# Designing a nanobody against a Roadblock/LC7 domain protein

The target is a Roadblock/LC7 domain-containing protein from Rhodanobacteraceae.

Target sequence: MNTIADKDYAAEAAVCQRHVDSLVATHTGIRGAVIATTDGFEIAAHVDSSVSVAKLAAMVSSLSALSEAVSRESKIGSSRDLMIDAESGRLLLVDASTGARKRVLAVLCDNRETLGQALWAVRSCREAILRELEGH

Starting nanobody, numbered sequentially along the chain: EVQLVESGGGVVQPGGSLRLSCAASGSISSRRIDAWYRQAPGKQRELVALILASGRTVSADSVKGRFTISRVNAKDTVYLQMNSLRPEDTALYYCYMAQPGADGVDEYWGQGTLVTVSS

Folding the sequences together gives this model.
């Protein structure tokens, strides 16, 4: 099928939304999650009402692009993960691409999750998303 | 169980406007994704516009700036406002909804409403 990307977008968004909703619901230290295209367009979001999803998606896309550029300039290959470790929490970005469809999963954690717990949860969420999308 | 019913299709001159409606009934989730698809004769069904659970919208490049998807949650109704219509917009238009289900995502389709743009 030659037109799969546009045809599948709504189903893609529904799959992603279910997983980000579950991630936030099952981990008390995870405050929010966003999946966006690397162009900065939201696919799914679970954040409180104080967060602009459009701004967050755009900033996450810019961070991913810069991370890739730095990794290439430093000759360490393609960027995989990015972490911002801050005073009251962490922002974790992981690649969630399937084939030509480029995506990033961004997860906001507070200090109630250890780094190991947060990384495991985020990577497990990514793998579940990728498996379900590839099975569609 | 969810049912989707489209309305608002018809015949219109090039440059004209139509508004399609899609009424949803049944067990509707606030975490749903709504979309409009279209299928012209001899072509594959294509996505026209979608509205995410957050309310953010996405449109196909071919209709960007001309078509607007919207949703009124209190009525469980989704709209497609179609402006500056062209003959190539002639198609059967379907509403689509996807929402969380027990084992993943439940998908629902309407039966379609015909839009004819005739010069």
């Amino acid at each position: 099928m030659n037109t799969i990307a546009d045809k599948d977008y709504a189903a893609e968004a529904a799959v992603c939304q279910r997983h980000v909703d579950s991630l936030v619901a099952t981990h008390t230290g995870i405050r929010g999650a966003v999946i966006a295209t690397t162009d900065g367009f939201e696919i799914a979001a679970h954040v409180d009402s104080s967060v602009s999803v459009a701004k967050l998606a755009a900033m996450v896309s810019s961070l991913s692009a810069l991370s890739e550029a730095v990794s290439r300039e430093s000759k360490i290959g393609s960027s995989r993960d990015l972490m911002i470790d801050a005073e009251s929490g962490r922002l974790l970005l992981v690649d969630a691409s399937t084939g030509a469809r480029k995506r990033v999963l961004a997860v906001l954690c507070d200090n109630r999750e250890t780094l190991g717990q947060a990384l495991w949860a985020v990577r497990s969420c990514r793998e579940a998303i990728l498996r379900e999308l590839e099975g569609h | 169980e969810v049912q989707l019913v489209e309305s608002g299709g018809g015949v219109v001159q090039p440059g004209g406007s139509l508004r399609l409606s899609c009424a949803a009934s049944g067990s509707i989730s606030s975490r749903r994704i709504d979309a409009w698809y279209r299928q012209a004769p001899g072509k594959q069904r294509e996505l026209v516009a979608l509205i995410l659970a957050s309310g953010r919208t996405v449109s196909a490049d071919s209709v960007k700036g001309r078509f607007t998807i919207s949703r009124v949650n209190a009525k469980d109704t989704v709209y497609l406002q179609m402006n500056s219509l062209r003959p190539e917009d002639t198609a059967l238009y379907y509403c689509y909804m996807a929402q969380p289900g027990a084992d993943g995502v439940d998908e629902y389709w309407g039966q379609g409403t015909l839009v004819t743009v005739s010069s």

All structures and outcomes here are computed predictions, and none has been checked by experiment.

Step 1. L52Y enlarges a CDR2 leucine that rests against the target's E42. Predicted binding is weaker, so the starting design remains the incumbent. The tyrosine lies against target A13 and I43 instead, and although the nanobody gains contacts elsewhere, the ring may be too bulky for this spot.

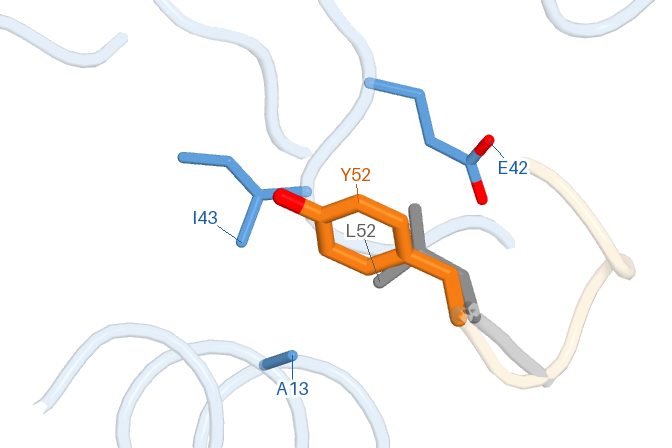
L52Y near target A13, E42 and I43, with the old side chain in gray, the new one in orange and target residues in blue. Each close-up shows one of several predicted models, with close polar atoms joined by dashes; the text counts only contacts that most of the models share.

Step 2. L52K puts a positive charge on the same position beside target E42. The variant is far less likely to bind, by the model, and has no reliable placement. Despite the nearby acid, the lysine probably pays for burying its charge near target I43.

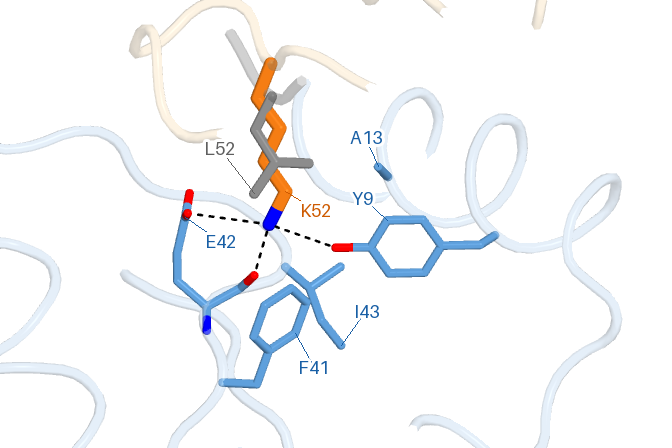
L52K with target Y9, A13, F41, E42 and I43.

Step 3. V58L lengthens a CDR2 valine touching target Y9, while G101L replaces a CDR3 glycine with no stable contact. Predicted binding is stronger, and the pair enters the incumbent. L58 still meets Y9, and L101 grazes target R18. Better hydrophobic coverage is plausible, but this step cannot divide the credit.

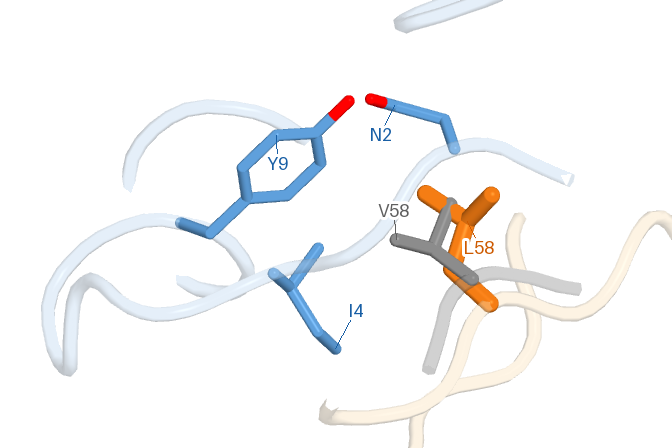
V58L with target N2, I4 and Y9.

Step 4. A98E changes a CDR3 alanine that brushes target A14. The substitution is predicted to be strongly deleterious, leaving no trustworthy pose. This face of the target's helix is rich in alanine, and likely offers a glutamate neither room nor a partner for its charge.

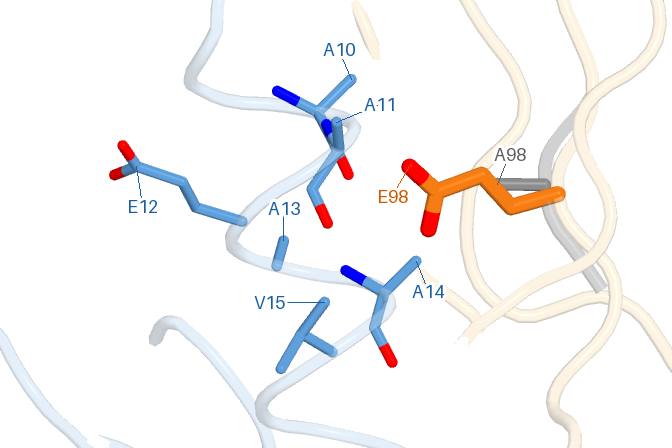
A98E overlaid on the earlier design's pose, with target A10 through V15.

Step 5. S54N alters a CDR2 serine hydrogen-bonded to target E42, and Y96I alters a CDR3 tyrosine lying against target A10. Predicted binding is much weaker, and the model cannot settle on a complex. Either a disturbed hydrogen bond or the missing ring could be responsible.

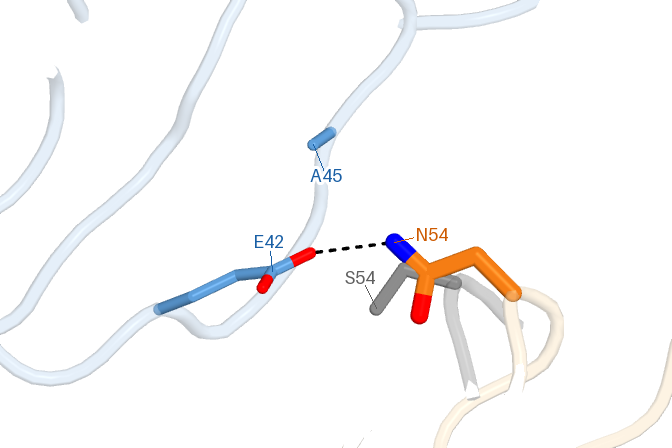
S54N with target E42 and A45.

Step 6. R31N replaces the CDR1 arginine that forms a salt bridge with target D21 and a hydrogen bond to the backbone of A45. L50E replaces a CDR2 leucine against target Y9 and A10. By the model, binding becomes far less likely, with no dependable pose. Removing a charge pair and putting an acid on a nonpolar patch could both be costly.

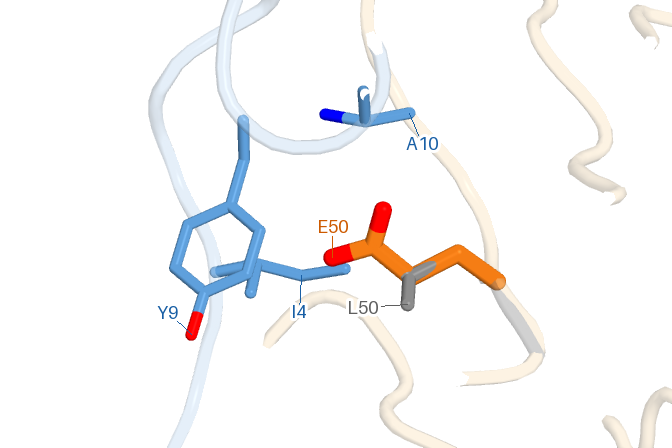
L50E superimposed on the earlier design's pose, with target I4, Y9 and A10.

Step 7. A102L enlarges a CDR3 alanine whose backbone hydrogen-bonds to target R18. The change is predicted to be neutral and is not kept. That bond survives, while one from the nanobody's G104 to R18 disappears. A contact made through the backbone probably gains little from a longer side chain.

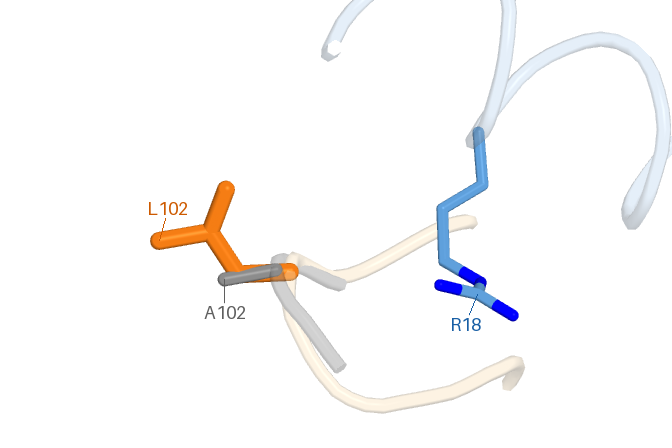
A102L beside target R18.

Step 8. A53G trims a CDR2 alanine touching target Q17, and Y96M swaps the tyrosine at target A10. Together they are predicted to be highly deleterious, and the nanobody's placement becomes uncertain. Glycine may loosen the loop, and methionine lacks a flat ring. As in step 5, Y96 changes alongside another residue, so its importance is only suspected.

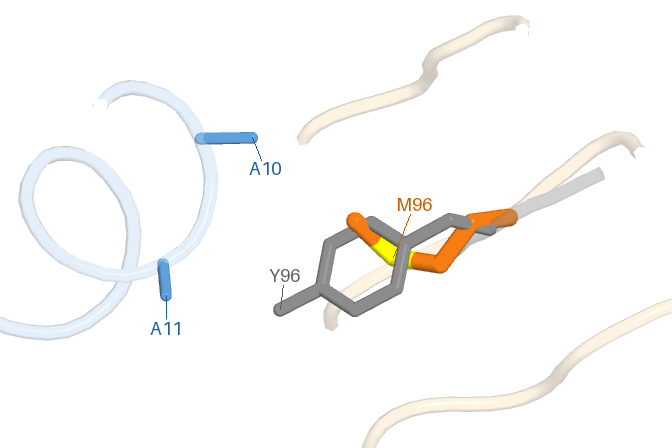
Y96M with target A10 and A11.

Step 9. S29T changes a CDR1 serine with no lasting contact. In CDR2, L52T shortens the leucine now touching target E42 and I43, and A53V enlarges the alanine at target Q17. This design is more likely to bind, by the model, and becomes the incumbent. T52 nestles against F41 and I43 and hydrogen-bonds to E42, V53 stays on Q17, and T29 remains free. The nanobody's R56 and L58 also reach target F41, although R31 and G104 lose hydrogen bonds. A compact residue at 52 may let CDR2 sit closer, but no substitution is isolated.

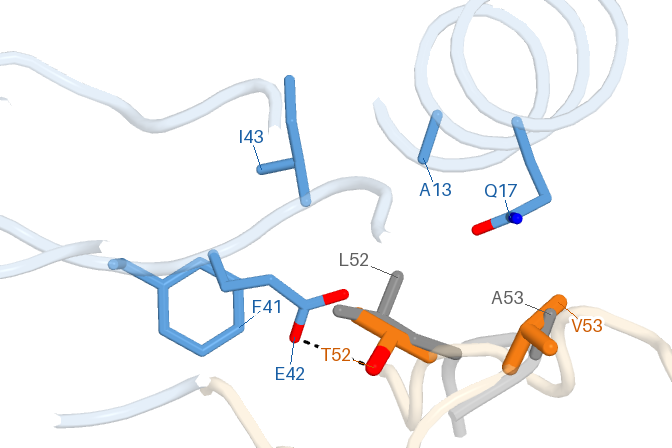
L52T and A53V with target A13, Q17, F41, E42 and I43.

Step 10. R31Y replaces the arginine paired with target D21, L58I reshapes the leucine on target I4, Y9 and F41, and V105I extends a CDR3 valine on target A14 and V15. Predicted binding weakens, and the incumbent stands. Y31 offers D21 only a hydrogen bond, I58 makes glancing contacts, and the nanobody's T52 and R56 lose their hold on F41. These losses seem to outweigh the gains, which include I105 reaching target A11.

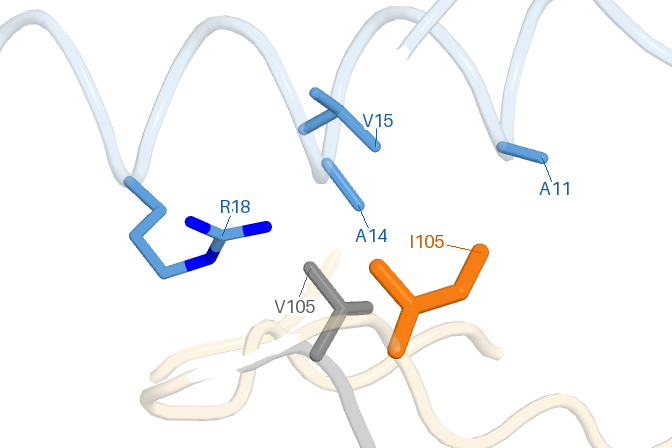
V105I with target A11, A14, V15 and R18.

Step 11. R56K swaps a CDR2 arginine that lies against target F41, E42 and A54 but no longer forms a salt bridge. The substitution is predicted to be beneficial and joins the incumbent. Lysine still touches F41 and E42 and restores the salt bridge to E42, while the nanobody's L50 picks up F41. The slimmer side chain probably positions its charge better.

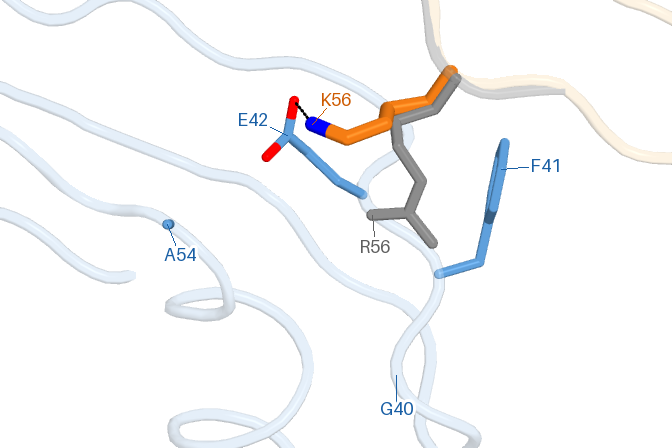
R56K with target G40, F41, E42 and A54.

Step 12. P100R, L101Q and D103Q rework CDR3, where the proline rests on target Q17 and R18 and the other two skim R18. Predicted binding drops sharply, and no convincing complex emerges. Losing proline may relax the loop, and adding a positive charge while removing a negative one could repel R18.

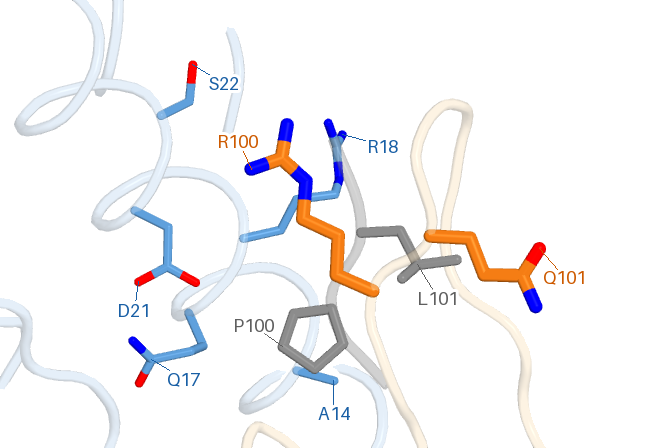
P100R and L101Q mapped onto the earlier design's pose, with target A14, Q17, R18, D21 and S22.

Step 13. A35F in CDR1 and A102Y and E107Y in CDR3 introduce aromatic rings. A35 and E107 lightly touch target A10 and A11, respectively, and A102 bonds to target R18 through its backbone. The trio is much less likely to bind, by the model, which finds no firm pose. Crowding against the helix is possible, though no one ring can be blamed.

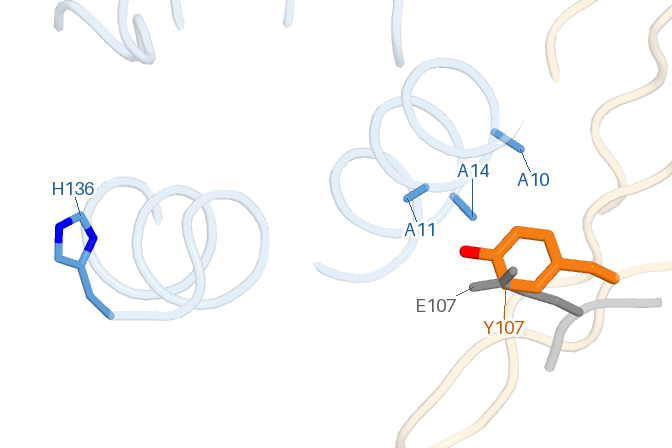
E107Y with target A10, A11, A14 and H136.

Step 14. L58V returns the leucine on target Y9 and F41 to valine. The reversal is predicted to be deleterious, so leucine stays. Valine touches I4 and F41 but loses Y9, and the nanobody's L50 slips off F41. Leucine's reach apparently helps span both rings, suggesting that it contributed in step 3.

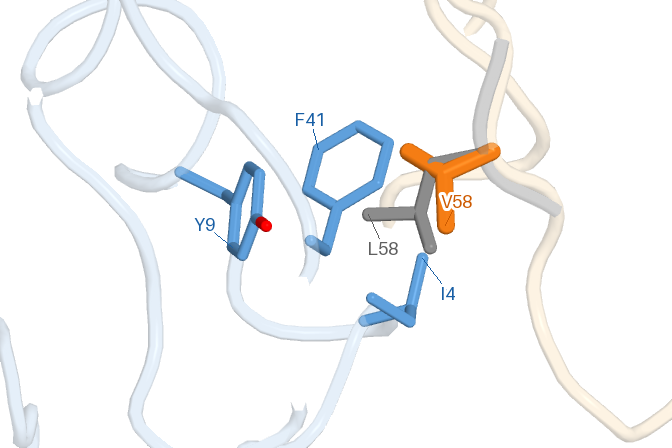
L58V with target I4, Y9 and F41.

Step 15. A102V puts a branched side chain on the residue whose backbone meets target R18. Predicted binding is essentially unchanged, and the incumbent keeps alanine. The hydrogen bond persists, again suggesting that modest nonpolar side chains are interchangeable here.

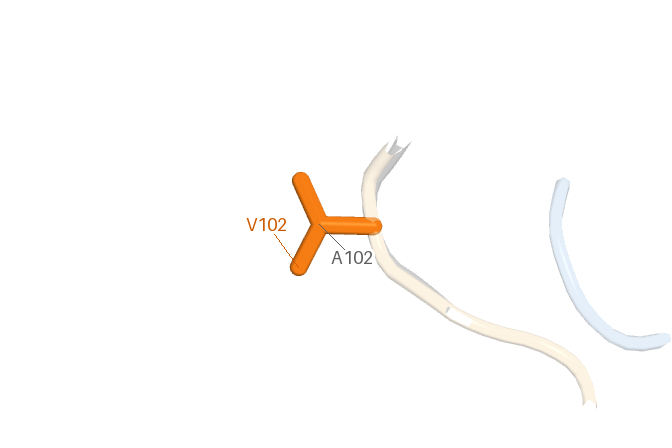
A close-up of A102V, with no target residue near enough to draw.

Step 16. T52L, V53A and L101G restore starting residues. T52 currently touches target F41 and I43, V53 meets Q17, and L101 grazes R18. Predicted binding is far weaker, and the incumbent holds. L52 trades F41 for E42, A53 keeps Q17, and G101 makes no stable contact. The nanobody's G104 regains its bond to R18, but L50 loses F41 and framework Y37 loses target A10. The three replaced residues seem, as a group, to help seat the wider interface.

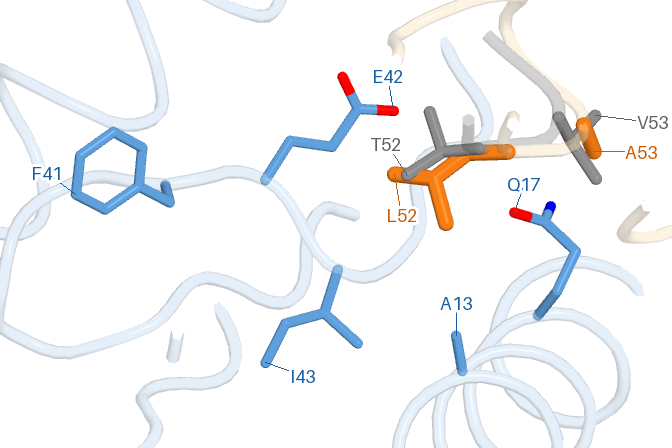
T52L and V53A with target A13, Q17, F41, E42 and I43.

The best design is the incumbent from step 11, carrying S29T, L52T, A53V, R56K, V58L and G101L. It has a confidently modelled interface and is predicted to be far more likely to bind than the start.

Final sequence: EVQLVESGGGVVQPGGSLRLSCAASGSITSRRIDAWYRQAPGKQRELVALITVSGKTLSADSVKGRFTISRVNAKDTVYLQMNSLRPEDTALYYCYMAQPLADGVDEYWGQGTLVTVSS

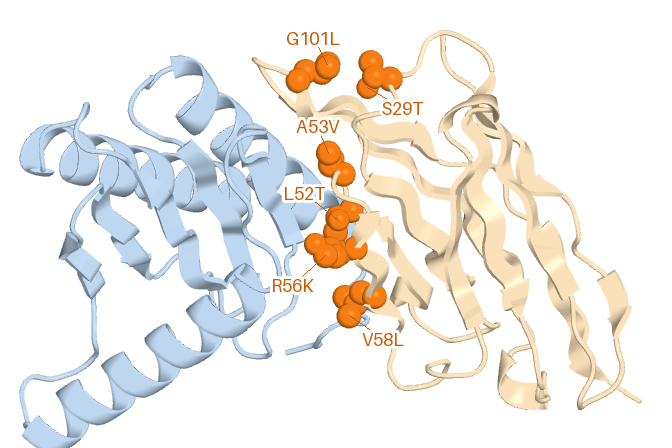
The final complex, with the target in pale blue, the nanobody in pale orange and side chains that differ from the start as orange spheres.

The predictions favor a binder that covers the target's helix from Y9 to D21 and the neighboring F41 to I43 stretch. Along the helix, nanobody I33, Y37, Y96 and V105 supply nonpolar surface for target A10 to V15, with Y37 also hydrogen-bonding to the target's backbone. Nanobody V53 and P100 meet Q17, while position 102 engages R18 through its backbone and accepts alanine, valine or leucine.

At the target's Y9 and F41 rings, the model favors leucine at nanobody position 58, supported by L50 and a compact T52. Polar residues suit the target's acids: nanobody R31 pairs with D21, and S54 and K56 with E42, where lysine outperforms arginine.

The predictions argue against tyrosine or lysine at nanobody position 52, valine at 58 and glutamate at 98. With less certainty, because the substitutions came in groups, they also discourage replacing R31 or Y96, putting an acid at 50, adding a positive charge near target R18, and crowding the helix with new rings.